Minibinder design against the DH domain of Rho guanine nucleotide exchange factor 15

Target, the DH domain of human Rho guanine nucleotide exchange factor 15: RMQESLFEVVTSEASYLRSLRLLTDTFVLSQALRDTLTPRDHHTLFSNVQRVQGVSERFLATLLSRVRSSPHISDLCDVVHAHAVGPFSVYVDYVRNQQYQEETYSRLMDTNVRFSAELRRLQSLPKCERLPLPSFLLLPFQRITRLRMLLQNILRQTEEGSSRQENAQKALGAVSKIIERCSAE

Starting binder: MKLPPKTAARQLRLYILFMAGPKFTEEEKEKIRSAPFEEIKEIFKEILGPKFKDDPELLEAFLSA

The two are predicted to dock like this:
Amino acid sequence: RMQESLFEVVTSEASYLRSLRLLTDTFVLSQALRDTLTPRDHHTLFSNVQRVQGVSERFLATLLSRVRSSPHISDLCDVVHAHAVGPFSVYVDYVRNQQYQEETYSRLMDTNVRFSAELRRLQSLPKCERLPLPSFLLLPFQRITRLRMLLQNILRQTEEGSSRQENAQKALGAVSKIIERCSAE
Amino acid sequence: MKLPPKTAARQLRLYILFMAGPKFTEEEKEKIRSAPFEEIKEIFKEILGPKFKDDPELLEAFLSA
Repeated sequence: RMQESLFEVVTSEASYLRSLRLLTDTFVLSQALRDTLTPRDHHTLFSNVQRVQGVSERFLATLLSRVRSSPHISDLCDVVHAHAVGPFSVYVDYVRNQQYQEETYSRLMDTNVRFSAELRRLQSLPKCERLPLPSFLLLPFQRITRLRMLLQNILRQTEEGSSRQENAQKALGAVSKIIERCSAE
Repeated sequence: MKLPPKTAARQLRLYILFMAGPKFTEEEKEKIRSAPFEEIKEIFKEILGPKFKDDPELLEAFLSA
């Protein structure tokens, strides 16, 4: 039960990173799509998502290293806490700018025929599985929210007074603070 | 543990506008950007609720704030 919850942190992060890589490889790094946009619109539309990807890559690498070093996962919440107090600040930046991201997307879809045509072409590629660009752009906040839920579940399974409980409490607190900062001005 | 209400409201508006925006006029989009949180919850459930069918915990996290 605890092992399932700990593995879920790892497997859900891997799935999330796969989606971020698809977003980046298909849309962010597409020269054809970039050629339809001013540099400013490209920057606003994709924000710091490549930095979010980099943080996810390092976070997952650390999680996998922990899993590999032990036949039984003793704990992962110290890894979560360490990232939540530092590197995960990229999520705050990303989410705070999503208002501008959406406004730019809506304007581009309404006024930039070349952008909307190229976007539809990219979204029709089999690797995208018929998911539109917005569904990928919404993933980072969903991820941090799901991570908090996973930590709540892990915390409920820890023994009172244990180091696992302390680590889960710290991780949950730090991730909760990230989410609160997403709404701050 | 619930999402902060201000954060949840902003995210629900983003989901509606990002995923369902083509269904709305510009006037309707502006109303969505300013609508009260309880109204946004109802719009989200009606339009996007089915998309979260396989992830009810995430859906509840947004709606319970």

All structures and changes in binding described here were computed, not measured.

Design 1. After mutation of M to L at position 19, predicted binding remained comparable to that of the starting binder, the first reference. In binder helix 1, M19 had rested against target P134, S135 and L138, whereas leucine reached only L138. A shorter hydrophobic side chain apparently sufficed, though contacts also shifted elsewhere. The mutation was not kept.

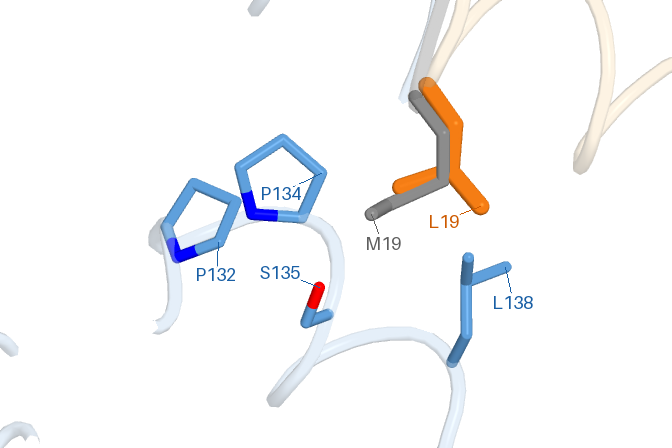
M to L at position 19, with the old side chain in gray, the new one in orange, and target P132, P134, S135 and L138 in blue. Only one of the repeated predictions is pictured each time, with dashes for its possible hydrogen bonds; the text counts only contacts that most of the models share.

Design 2. In the modelled complex, the variant with Y to S at position 15 bound more favorably than the reference. This helix 1 position stayed against target L138 but lost its packing and hydrogen bond with target Q142. Binder F52 now met Q142, and binder K29 gained a hydrogen bond to target S106. Removing the bulky ring may have let the surrounding surfaces fit better. This design became the reference.

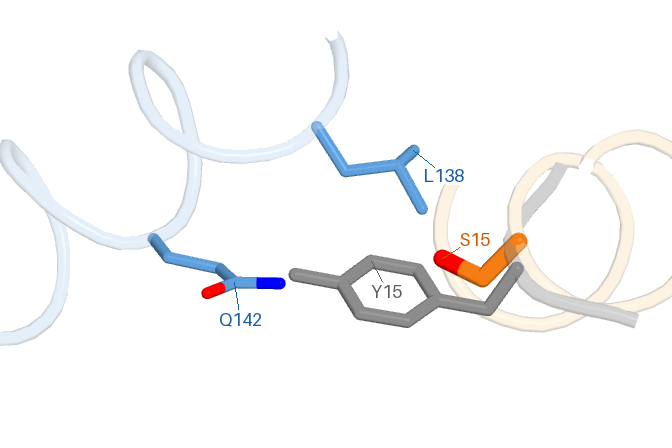
Y to S at position 15, beside target L138 and Q142.

Design 3. The binder with T to Y at position 7 and P to V at position 22 was a far weaker predicted hit than the reference. In helix 1, T7 had touched target F141 and hydrogen-bonded to target S183, while P22 had no consistent partner. The variant could not be placed reliably on the target. Tyrosine may have been too large, but neither mutation was tested alone, and both were dropped.

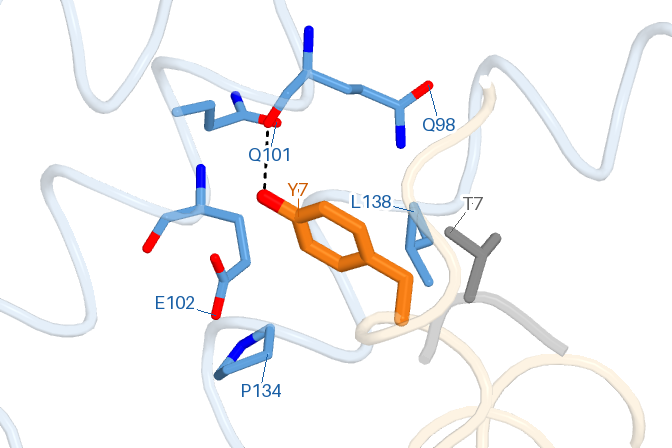
T to Y at position 7, with the old binder overlaid on the new pose, near target Q98, Q101, E102, P134 and L138.

Design 4. The predicted consequence of M to K at position 19 was greatly weakened binding. Lysine held none of methionine's contacts with target P134, S135 and L138, and binder S15 also lost L138. Since leucine had been tolerated, the likely problem was a charged side chain facing a largely nonpolar patch. M19 was retained.

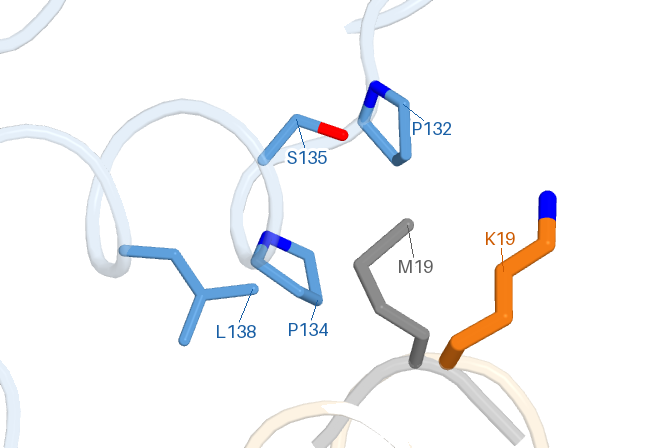
M to K at position 19, with target P132, P134, S135 and L138.

Design 5. Judged against the reference, the variant with S to I at position 15 had a much looser predicted hold on the target. Isoleucine touched target L138 as serine had, so the local contact did not explain the result. Farther away, binder L3 and P4 both lost target I179, suggesting that the branched side chain shifted how the binder sat. S15 stayed.

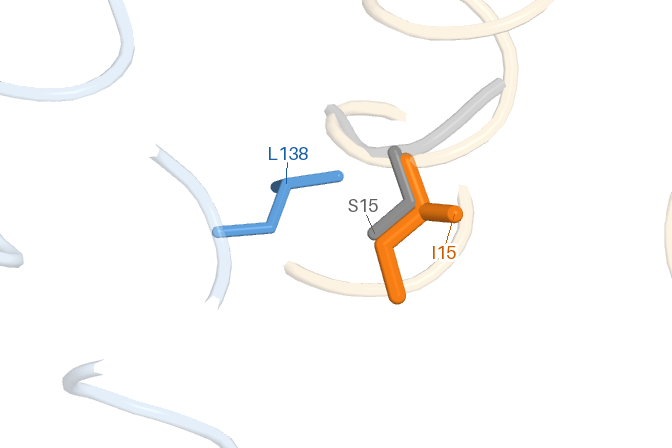
S to I at position 15, next to target L138.

Design 6. With K to Q at position 29 and E to N at position 57 introduced, predicted affinity fell sharply. In binder helix 2, K29 had made a hydrogen bond to target S106 and a salt bridge to target D110, and neutral glutamine made neither. Position 57, in helix 4, only grazed target M149 before and after. The lost lysine contacts seemed the likelier cause, although the mutations were not separated. Neither was kept.

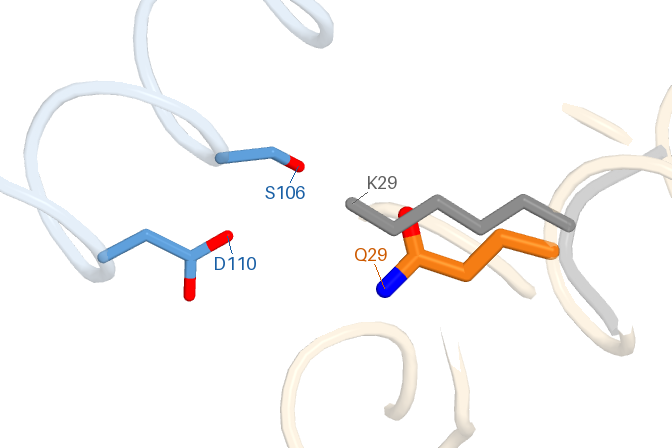
K to Q at position 29, with target S106 and D110.

Design 7. After mutation of L to T at position 58, predicted binding deteriorated severely. L58, in binder helix 4, had lain against target Q142 and T145, and the variant had no dependable binding arrangement. Threonine is shorter and more polar, and probably could not replace that packing. The reference was unchanged.

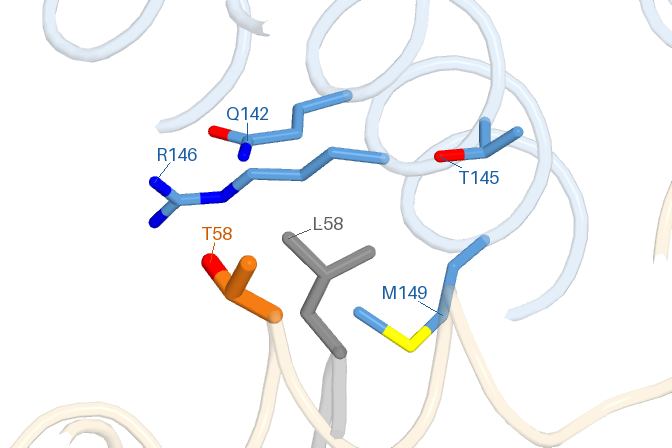
L to T at position 58, with target Q142, T145, R146 and M149.

Design 8. In the modelled complex, the variant with S to W at position 15 bound far less favorably than the reference. Tryptophan kept target L138 and added Q142, but binder K2 lost its backbone hydrogen bond to target R148, and binder L3 left target T145. Serine had now outperformed tyrosine, isoleucine and tryptophan, consistent with a site where bulk disturbs the wider fit. The mutation was discarded.

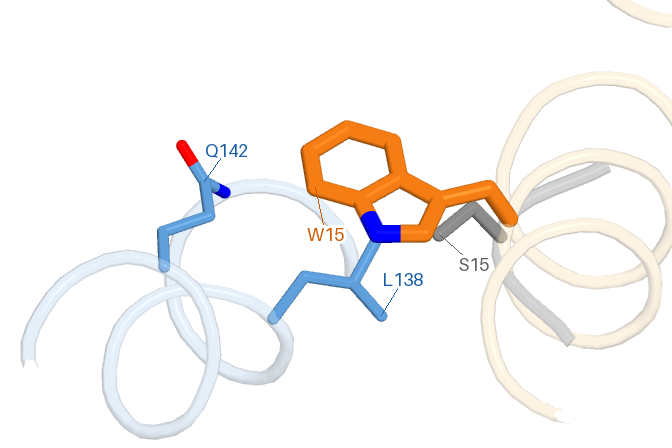
S to W at position 15, beside target L138 and Q142.

Design 9. The binder with K to S at position 6 and F to I at position 18 was a far weaker predicted hit than the reference. In helix 1, K6 had only brushed target S183, whereas F18 had nestled among target Q101, E102, Y105, P134, L137 and L138. The variant's placement was too uncertain to assign contacts. Loss of the aromatic ring was the more plausible cause, but was not isolated. Both mutations were dropped.

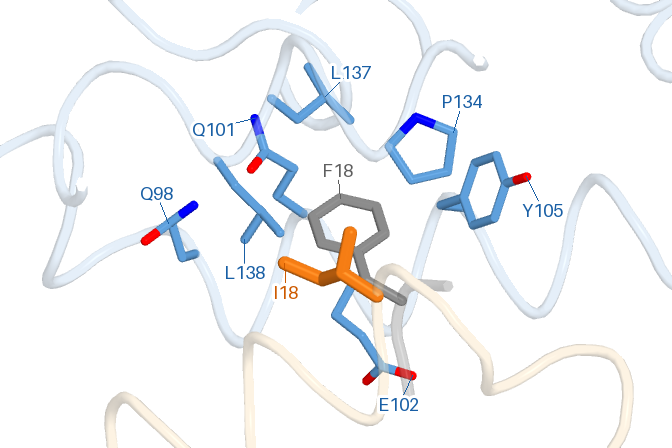
F to I at position 18, with target Q101, E102, Y105, P134, L137 and L138.

Design 10. The predicted consequence of L to I at position 14 and P to Q at position 22 was strengthened binding. Both lay in helix 1. Position 14 kept target Q98 and exchanged target E102 for Q99, while Q22 reached target M109 where proline had made no lasting contact. Replacing proline may also have steadied the helix, but the gain could not be assigned to either mutation. Both were carried into the new reference.

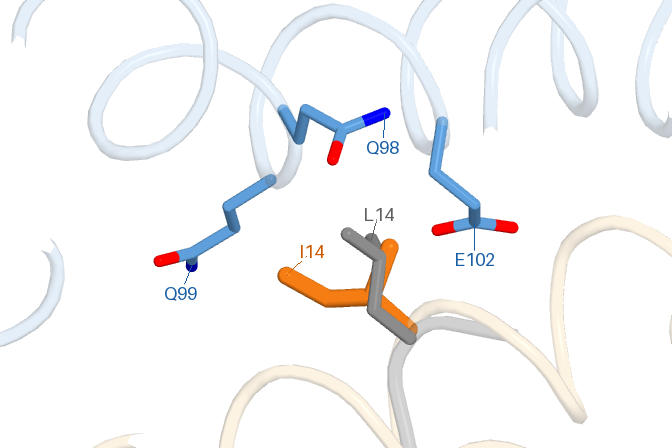
L to I at position 14, with target Q98, Q99 and E102.

Design 11. Judged against the reference, the variant with K to E at position 6 and R to F at position 10 had a looser predicted hold. In helix 1, position 6 lost its faint contact with target S183. Binder R10 had hydrogen-bonded to the backbone of target V95 and R96; phenylalanine, whose ring cannot donate such bonds, leaned on target Q98 and Q99 instead. The lost bonds or the reduced positive charge may have mattered. Neither mutation was kept.

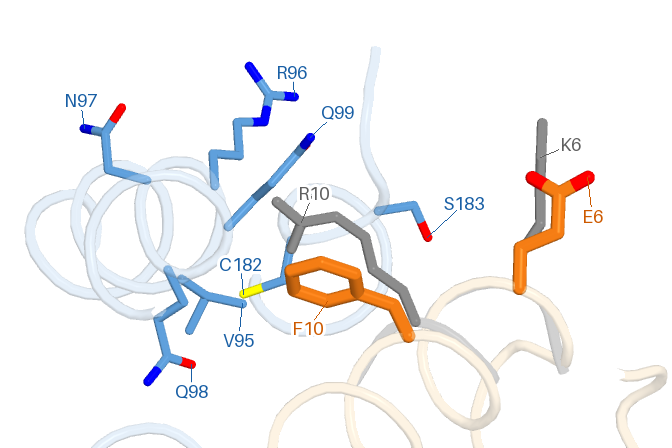
R to F at position 10 and K to E at position 6, with target V95, R96, Q98, Q99 and S183.

Design 12. With F to N at position 18 and L to A at position 58 introduced, predicted affinity fell steeply. Binder F18 had filled the site around target Y105, P134 and L137, and binder L58 had contacted target T145 and M149. No trustworthy pose emerged for the variant. Removing hydrophobic bulk from two helices probably left too little packing, though the share of each was unknown. The reference stood.

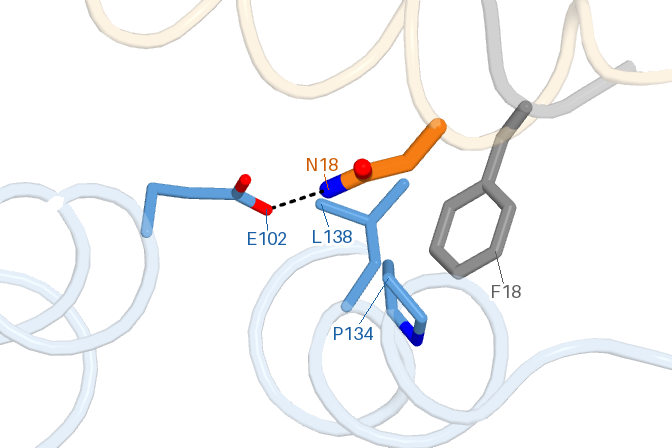
F to N at position 18, with the old binder overlaid on the new pose, near target E102, P134 and L138.

Design 13. After mutation of Q to F at position 11, predicted binding remained comparable. In helix 1, Q11 had hydrogen-bonded to target Q98 and touched target V95 and F141. Phenylalanine lay against target L138, F141 and Q142, so new packing may have offset the lost hydrogen bond. Q11 was retained.

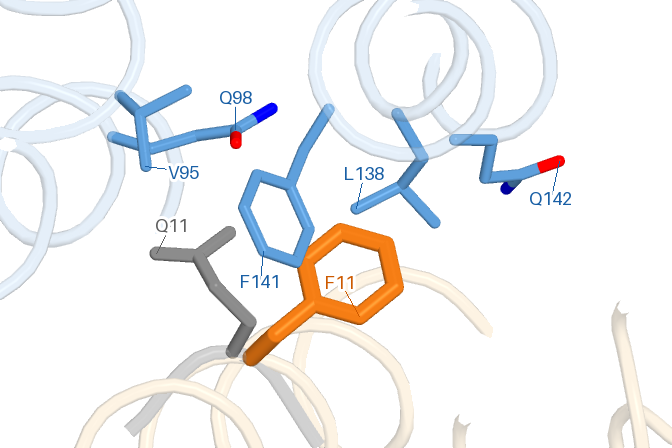
Q to F at position 11, with target V95, Q98, L138, F141 and Q142.

Design 14. In the modelled complex, the variant with T to L at position 7 bound more favorably than the reference. Threonine's hydrogen bonds to target S183 and the backbone of target I179 disappeared, but leucine fitted against target F141, I179, C182 and S183. Nearby, binder L3 gained contact with F141. This mostly nonpolar site appeared to reward aliphatic packing over hydrogen bonding. The design became the reference.

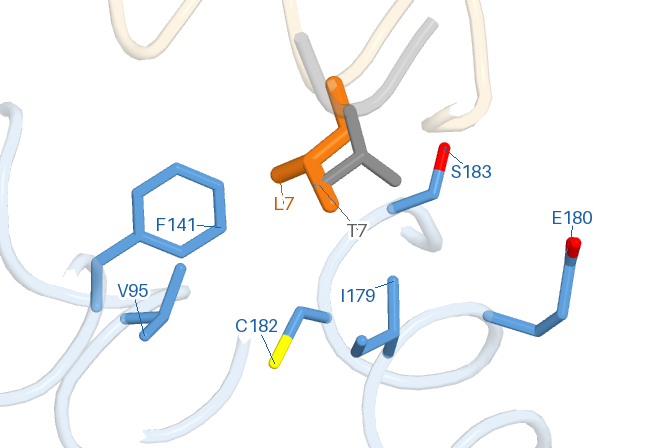
T to L at position 7, with target F141, I179, C182 and S183.

Design 15. The binder with L to I at position 17 was predicted to be a comparable hit to the reference. Both isomers rested on target E102 from helix 1. Elsewhere, binder R33 gained a salt bridge to E102 while binder K29 lost its bridge to target D110, changes that may have balanced. L17 stayed.

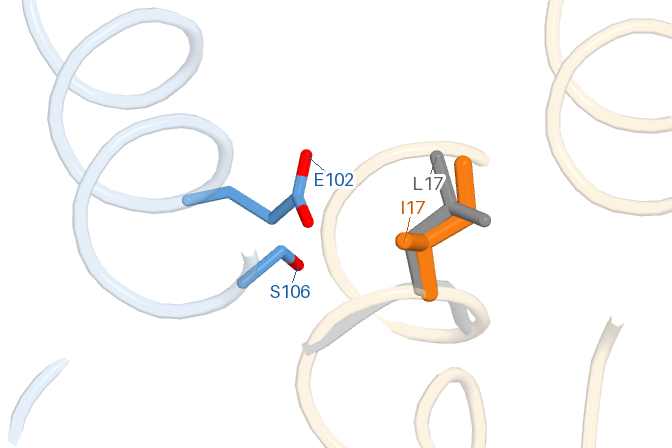
L to I at position 17, beside target E102 and S106.

Design 16. The predicted consequence of F to M at position 18 and L to F at position 58 was greatly weakened binding. Methionine kept target E102, P134 and L137 but lost Q101, Y105 and L138. Position 58 moved from target T145 and R146 to Q142. Both replacements were hydrophobic, suggesting that shape mattered at one or both sites. Neither was kept.

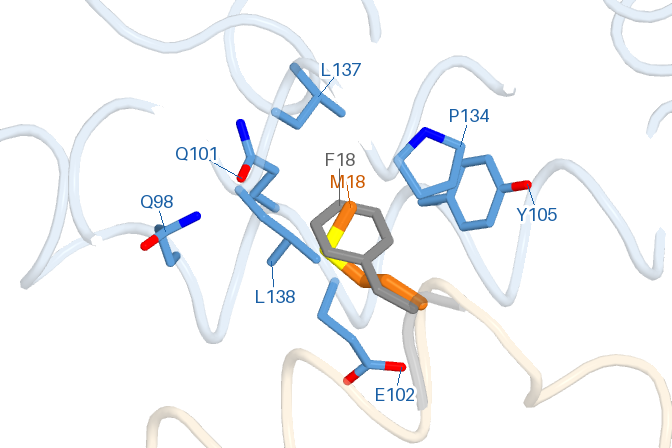
F to M at position 18, with target Q101, E102, Y105, P134, L137 and L138.

Design 14 was the best overall, with far better predicted binding than the start and a confidently modelled interface. It carried T to L at position 7, L to I at position 14, Y to S at position 15 and P to Q at position 22.

Final binder: MKLPPKLAARQLRISILFMAGQKFTEEEKEKIRSAPFEEIKEIFKEILGPKFKDDPELLEAFLSA

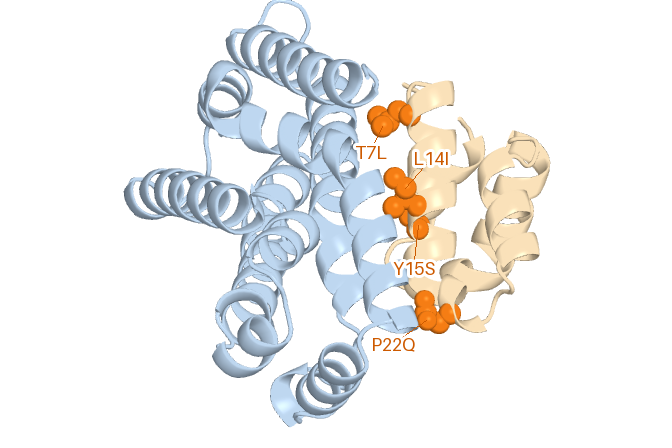
The whole final complex, with the target in pale blue, the binder in pale orange and the side chains that differ from the start as orange spheres.

The predictions favored a binder whose helix 1 carried most of the interface through fitted hydrophobic side chains. These were leucine at position 7 against target F141 and I179, phenylalanine at 18 among target Y105, P134 and L137, and methionine or leucine at 19 against target L138. Position 15 did best with a small serine. Position 11 accepted glutamine or phenylalanine, and 17 accepted leucine or isoleucine. Isoleucine at 14 and glutamine at 22 were favored as a pair. Beyond that helix, the preferred designs kept leucine at 58 against target T145 and lysine at 29 near target S106 and D110.

The clearest things to avoid, according to the predictions, were bulky or branched residues at binder position 15, lysine at 19 and threonine at 58. Replacing binder F18, K29 or R10, or placing tyrosine at 7, was also disfavored, although that evidence came only from paired mutations.